Engineer: What surface of the target does this binder cover?

Analyst: Mainly a face of beta strands and neighbouring loops on bacterial large ribosomal subunit protein uL18. The minibinder lays two helices and their connecting loop across it. Nothing here has been made or tested; structures and binding effects alike are computed.

Engineer: The target sequence is MKRETLFDRRKRRTRANLRNRSDRKPRVSVFRSNNHIYAQIIDDKVGRTLASASSLDQELSEKLNKSGNREAATEVGKLLAERAVGAGITKVIFDRGGYRFHGRVKALADGAREGGLSF

The starting binder is SRLEEEEEEFRAMLNFVKDILEGLREMLASGQISEKGFEEGKEELEDFKRREIEAFEEFLRELNQ

Co-folded model of the target and the binder:
Amino acid sequence: MKRETLFDRRKRRTRANLRNRSDRKPRVSVFRSNNHIYAQIIDDKVGRTLASASSLDQELSEKLNKSGNREAATEVGKLLAERAVGAGITKVIFDRGGYRFHGRVKALADGAREGGLSF
Amino acid sequence: SRLEEEEEEFRAMLNFVKDILEGLREMLASGQISEKGFEEGKEELEDFKRREIEAFEEFLRELNQ
Repeated sequence: MKRETLFDRRKRRTRANLRNRSDRKPRVSVFRSNNHIYAQIIDDKVGRTLASASSLDQELSEKLNKSGNREAATEVGKLLAERAVGAGITKVIFDRGGYRFHGRVKALADGAREGGLSF
Repeated sequence: SRLEEEEEEFRAMLNFVKDILEGLREMLASGQISEKGFEEGKEELEDFKRREIEAFEEFLRELNQ
């Protein structure tokens, strides 16, 4: 019987979630690093990014003391939604990308809903 | 097969990395982030990709045992 390590279980779970693509609605794709959080809305039908936001955005630099916490994630979510709504996009699929739905990812999602995205 | 599933997931990871990098390029071009911010984001993304490649290579070594 093959022994599966904790590393293997973590990688399998992460990779399965990274395969979440949609032909019906634009999807929110999130990349979380130790220092920053990045989000974009992708139209998989044409392979284009429709809107994007990150904790590196200069528009957010004056509001944020830290770029990698929950407060930053919330503001990134709000900014993403504002840009998306301005481009006529409101209904999306939220792709957690293999991250657990808590902390920064949840905060981003909450901010995005507050800013006008529906998912 | 398990090999086919892992290869498909590896391809999905590469597409994910490509999507994020293109988003960073667009943010830089539009002035949303600075060149320093772009390089920092790119470095973090490359670190993620490196770790995923290592995981896939470990899988292949285990498969061949």

Each candidate is compared with the running best, initially this binder. Give me a call on aspartate 19 to threonine, in the first helix: keep, cut, or indifferent?

Analyst: Indifferent; predicted binding is flat, so Asp19 stays. Threonine gives up the salt bridges to target Arg21 and Arg27 but retains the packing on Ile42 and the hydrogen bond from its own backbone to Gln40. Those bridges apparently add little.

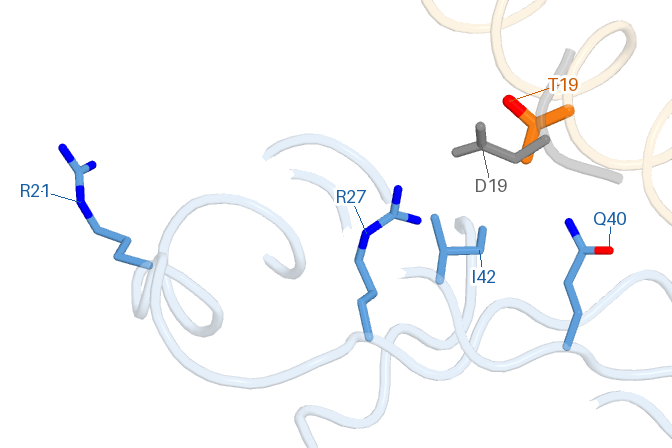
Aspartate 19 (gray) to threonine (orange), with target Arg21, Arg27, Gln40 and Ile42 (blue). The close-ups each come from a single predicted structure, whose polar contacts are dashed; a bond that most other predictions lack is treated as absent in the text.

Engineer: Assume glycine 41 to alanine were introduced in the second helix. Is binding predicted to drop?

Analyst: No, it's predicted to rise, making this the running best. Glycine only grazes target Tyr38 and Leu56, whereas alanine rests against Tyr38. Its methyl probably fills a gap and steadies the helix, though the pose also shifts.

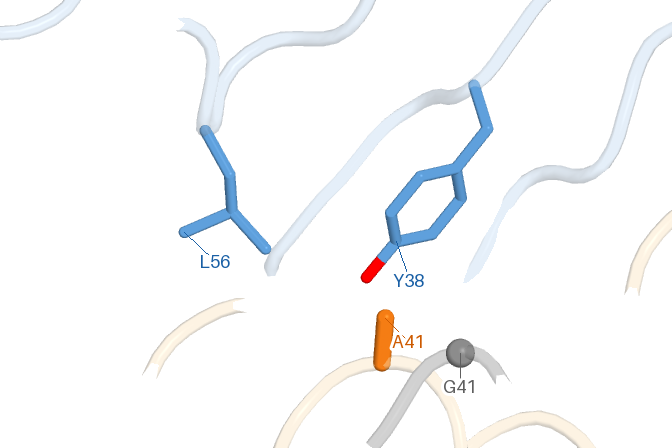
Glycine 41 to alanine, with target Tyr38 and Leu56.

Engineer: If the binder carried glutamate 26 to proline, would binding get stronger?

Analyst: No, it's predicted to weaken sharply. Glutamate just brushes target Thr49, but with proline no reliable pose emerges. Lacking a backbone amide hydrogen, proline probably disrupts the first helix.

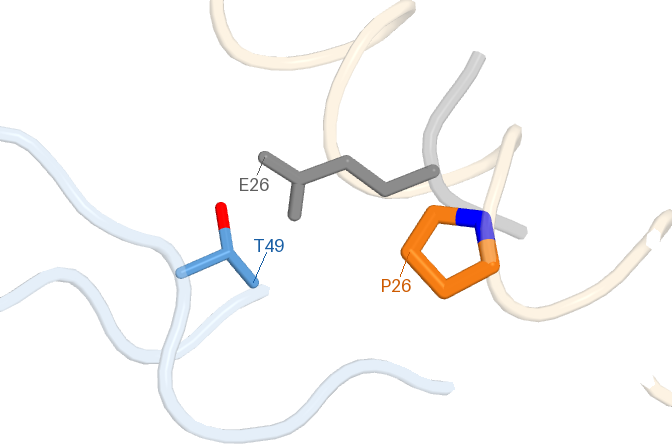
Glutamate 26 to proline, with target Thr49.

Engineer: What's your call on glutamate 7 to glutamine?

Analyst: Indifferent; predicted binding holds level. Neither residue, early in the first helix, makes lasting contact with the target. Glu7 stays.

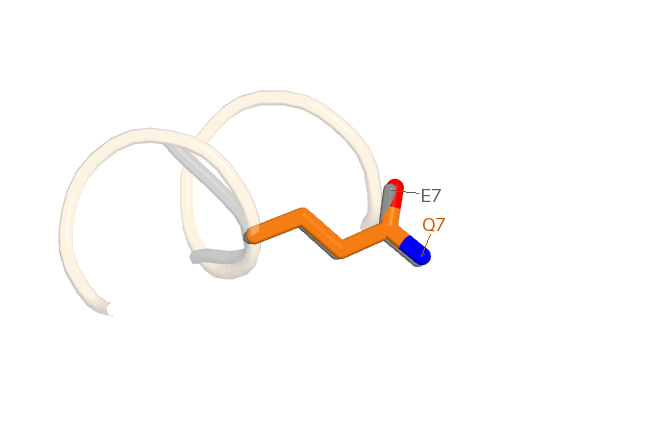
Glutamate 7 to glutamine, the old binder overlaid on the new pose, with no target residue near enough to draw.

Engineer: Assume aspartate 19 becomes glutamate. Does predicted binding drop?

Analyst: No, it rises, and the running best takes Glu19. It keeps aspartate's current contacts with target Arg27, Gln40 and Ile42 and adds a hydrogen bond to Ser29, despite lying near the like-charged Asp44. Binder Gln32 also settles against target Asp57. Since uncharged threonine matches aspartate, reach may matter more than charge alone.

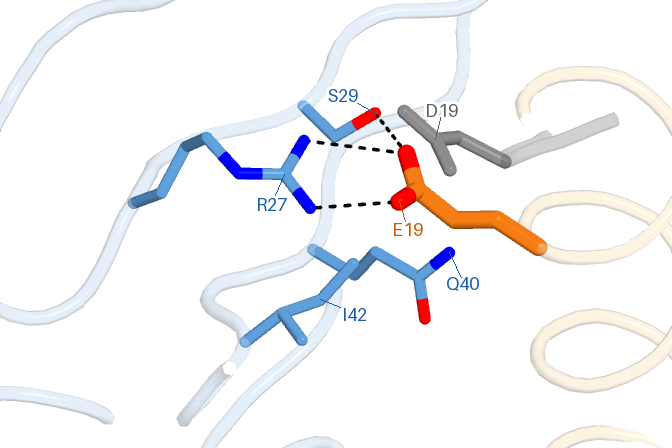
Aspartate 19 to glutamate, with target Arg27, Ser29, Gln40 and Ile42.

Engineer: Would glutamate 62 to serine strengthen binding?

Analyst: No, it's expected to stay about the same, so Glu62 remains. Near the second helix's end, glutamate touches target Arg3 and forms a salt bridge; serine has no stable contact. That peripheral pairing seems dispensable.

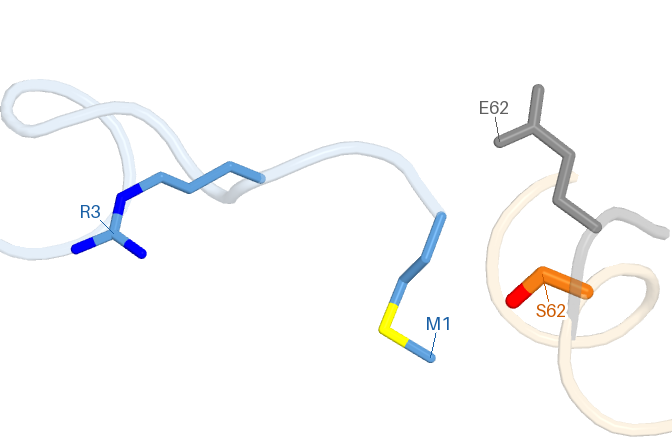
Glutamate 62 to serine, with target Met1 and Arg3.

Engineer: Keep, cut, or indifferent on isoleucine 20 to methionine?

Analyst: Indifferent; predicted binding is flat, and Ile20 stays. Isoleucine leans from the first helix onto target Phe31. Methionine also reaches Ser29 and Gln40, but binder Glu19 loses its bond to target Ser29, so gain and loss may cancel.

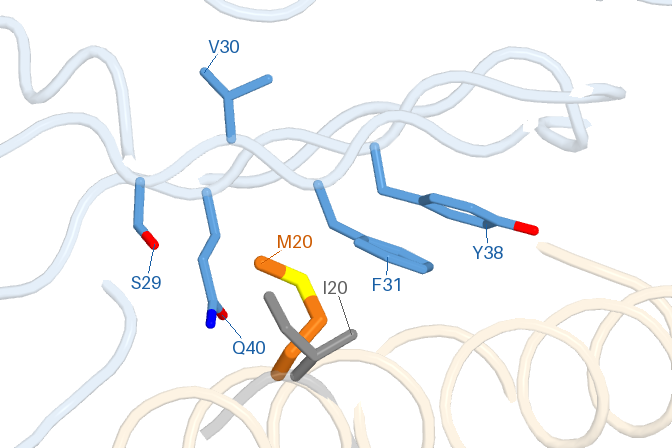
Isoleucine 20 to methionine, with target Ser29, Phe31 and Gln40.

Engineer: Suppose glutamate 22 becomes arginine. Is binding predicted to fall?

Analyst: No, it's predicted to rise, and Arg22 joins the running best. Glutamate, on the first helix, has no persistent target contact, and arginine only skims Ile42, Gly47 and Thr49. Such light contacts don't explain the gain.

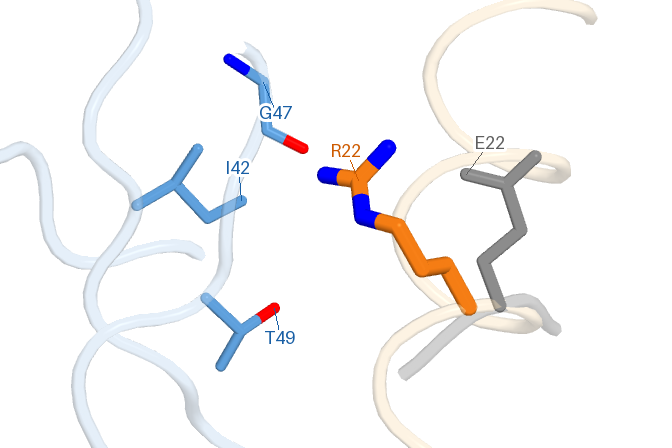
Glutamate 22 to arginine, with target Ile42, Gly47 and Thr49.

Engineer: With glycine 37 to phenylalanine, would binding get stronger?

Analyst: No, it's predicted to be far weaker. Glycine, in the second helix, lightly touches target Leu56; with phenylalanine, the binder can't be placed with confidence. There is probably no room for a ring.

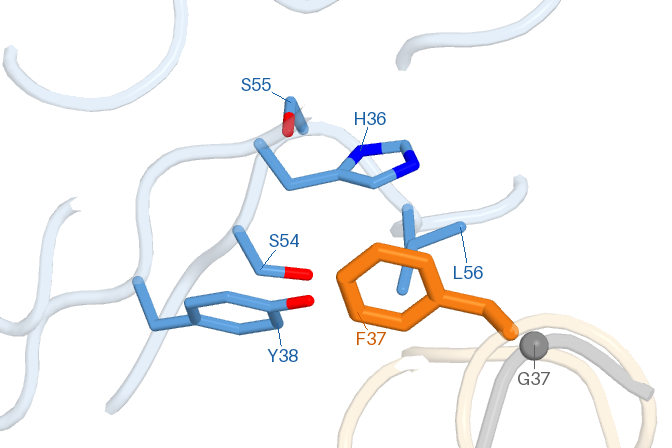
Glycine 37 to phenylalanine, overlaid on the earlier pose, with target His36, Tyr38, Ser54 and Leu56.

Engineer: Give me a call on leucine 24 to isoleucine.

Analyst: Keep; predicted binding improves, giving a new running best. Both residues pack from the first helix against target Tyr38, but binder Met27 now meets target Ser54, and binder Glu40 meets target His36. The different branching may seat the binder more snugly.

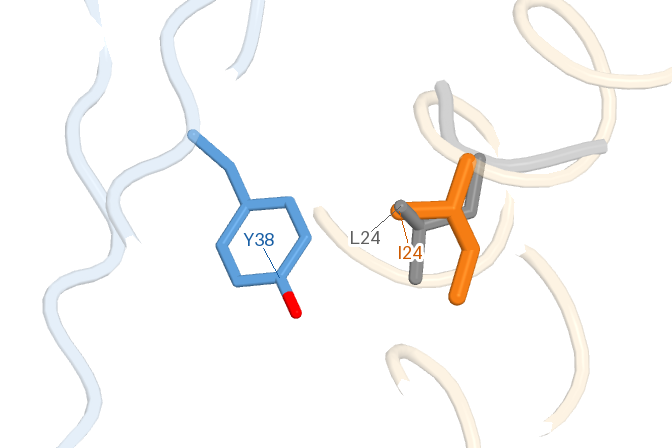
Leucine 24 to isoleucine, with target Tyr38.

Engineer: Assume glutamate 9 to tryptophan goes in. Is binding predicted to drop?

Analyst: Yes, so Glu9 stays. From the first helix, glutamate grazes target Lys11 and Arg13. Tryptophan lies against Arg10 and Thr14, and binder Phe48 gains contact with target Arg13. The extra packing doesn't account for the loss; perhaps an acid better suits this basic stretch.

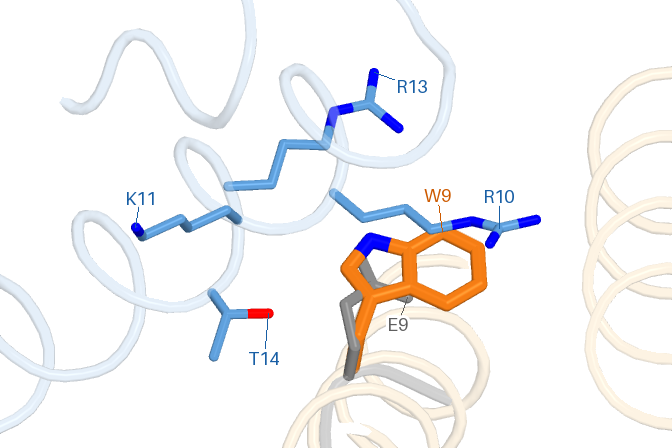
Glutamate 9 to tryptophan, with target Arg10, Lys11, Arg13 and Thr14.

Engineer: If the binder carried glutamate 6 to leucine, would it bind more strongly?

Analyst: No, predicted binding is about the same, and Glu6 remains. Neither side chain, early in the first helix, engages the target steadily. Binder Glu26 loses a hydrogen bond to target Thr49, at no apparent cost.

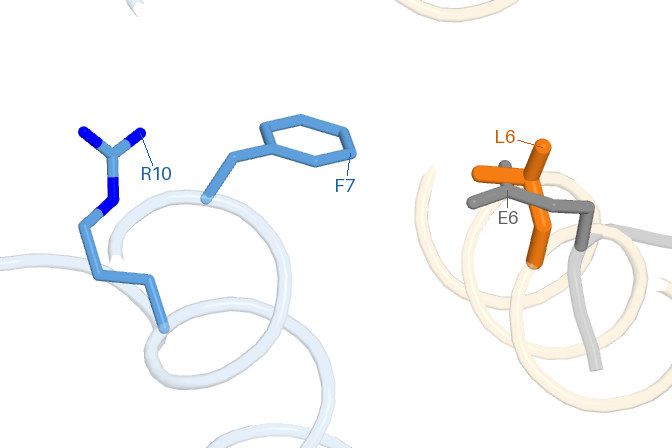
Glutamate 6 to leucine, with target Phe7 and Arg10.

Engineer: Alanine 41 to serine: keep, cut, or indifferent?

Analyst: Cut; predicted binding worsens. Serine preserves the packing on target Tyr38 and adds a hydrogen bond to it, but that may not repay shedding water from the hydroxyl. Like glycine, serine also favors helices less than alanine does.

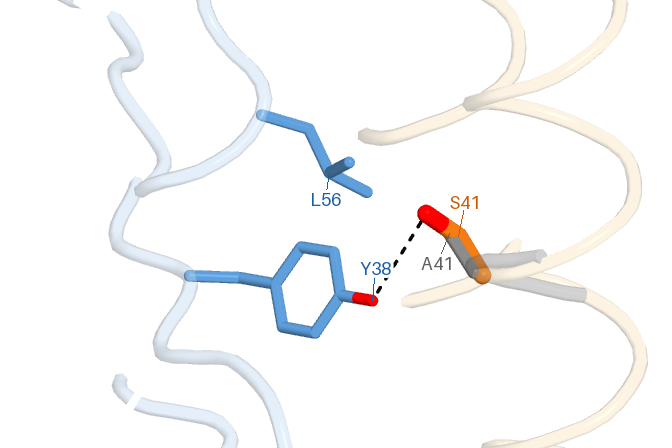
Alanine 41 to serine, with target Tyr38 and Leu56.

Engineer: Assume isoleucine 20 becomes leucine. Is a drop predicted?

Analyst: Yes, so Ile20 stays. Both touch target Phe31, but with leucine, binder Glu19, Ile24 and Glu26 lose their contacts with target Ser29, Tyr38 and Thr49, respectively. Leucine's shape seems to unsettle its neighbours without methionine's compensating reach.

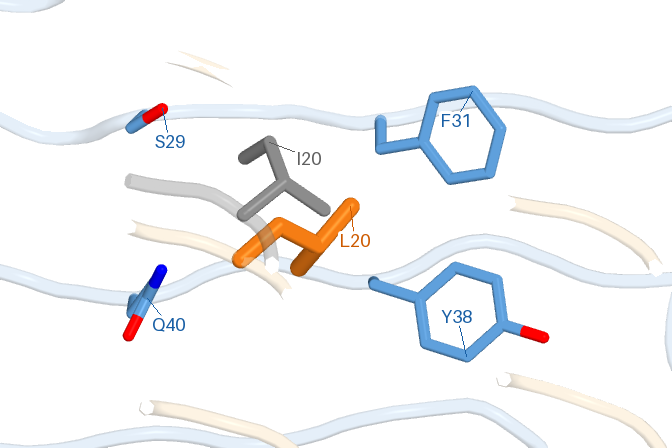
Isoleucine 20 to leucine, with target Ser29, Phe31, Tyr38 and Gln40.

Engineer: Would glutamine 32 to alanine, in the loop, strengthen binding?

Analyst: No, it's expected to stay level, and Gln32 remains. Alanine forfeits hydrogen bonds to target Ser52 and packing on Arg83, while binder Glu26 loses its bond to target Thr49 and binder Glu40 its packing on target His36. The backbone-to-backbone bond with target Gln58 survives and may matter more than the side chain.

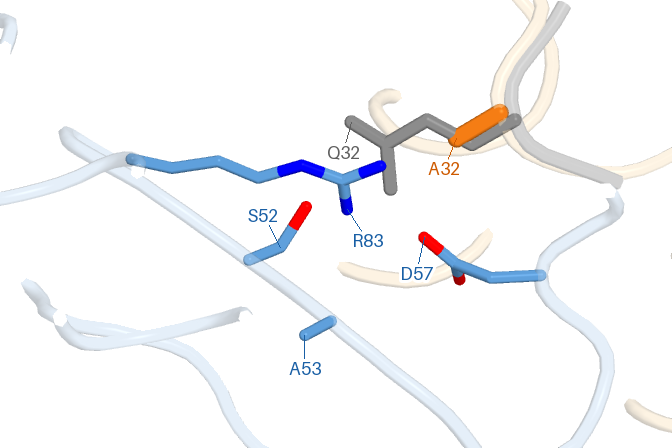
Glutamine 32 to alanine, with target Ser52, Ala53, Asp57 and Arg83.

Engineer: Your call on phenylalanine 16 to methionine?

Analyst: Cut; predicted binding worsens greatly. Phenylalanine packs from the first helix onto target Phe31, whereas methionine finds no lasting contact, and binder Glu40 also stops packing on target His36. The pairing of aromatic rings looks like an anchor that a flexible chain can't replace.

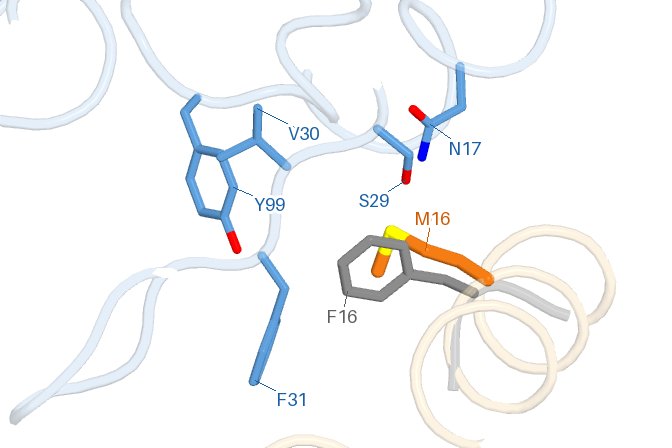
Phenylalanine 16 to methionine, with target Ser29, Val30, Phe31 and Tyr99.

Engineer: Assume glutamate 44 to glutamine were introduced. Is binding predicted to drop?

Analyst: Yes, so Glu44 stays. From the second helix, glutamate hydrogen-bonds to target Ser33, Asn35 and Tyr38; glutamine loses the Asn35 bond. Binder Gln32 gains packing on target Asp57, while binder Glu40 loses it on target His36. A carboxylate, accepting hydrogen bonds at both oxygens, probably suits this polar site better.

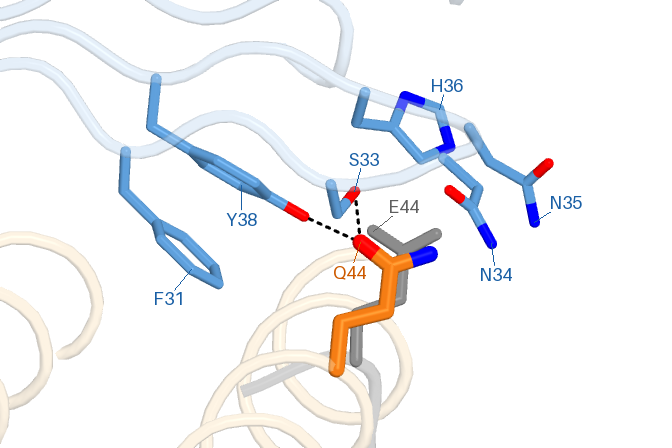
Glutamate 44 to glutamine, with target Ser33, Asn35, His36 and Tyr38.

Engineer: Which design is best overall?

Analyst: The one carrying the mutations to Glu19, Arg22, Ile24 and Ala41. It is predicted to bind far better than the start, with a confidently modelled interface.

Its sequence is SRLEEEEEEFRAMLNFVKEILRGIREMLASGQISEKGFEEAKEELEDFKRREIEAFEEFLRELNQ

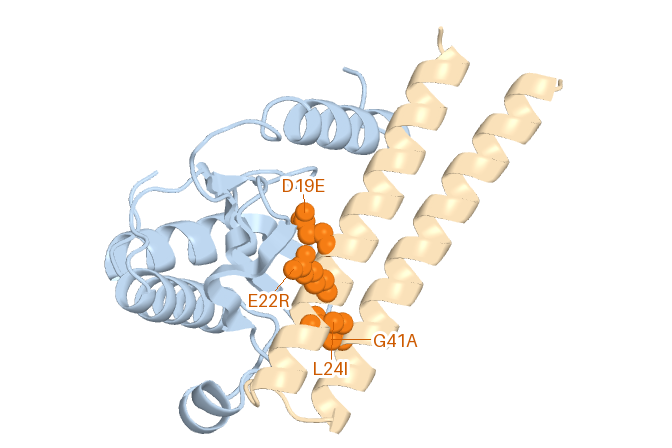
The final complex, with the target pale blue, the binder pale orange and the mutated side chains as orange spheres.

Engineer: So what does this target want from a binder?

Analyst: The predictions favor a hydrophobic core around target Phe31 and Tyr38. Phe31 is covered by the binder's aromatic Phe16 and beta-branched Ile20, along with Leu45 and Phe48, which no candidate varies. Tyr38 prefers binder Ile24 and a small, nonpolar Ala41.

Around that core, they favor binder Glu19 reaching target Arg27 and Ser29, and binder Glu44 bonding to target Ser33, Asn35 and Tyr38. Arginine is preferred at binder position 22, for unclear reasons, while positions 6, 7, 32 and 62 tolerate the mutations tried.

On the binder, the predictions argue most strongly against losing the ring at 16, proline at 26 and bulk at 37. They also disfavor tryptophan at 9, leucine at 20, serine at 41 and glutamine at 44, even where the mutation adds a contact.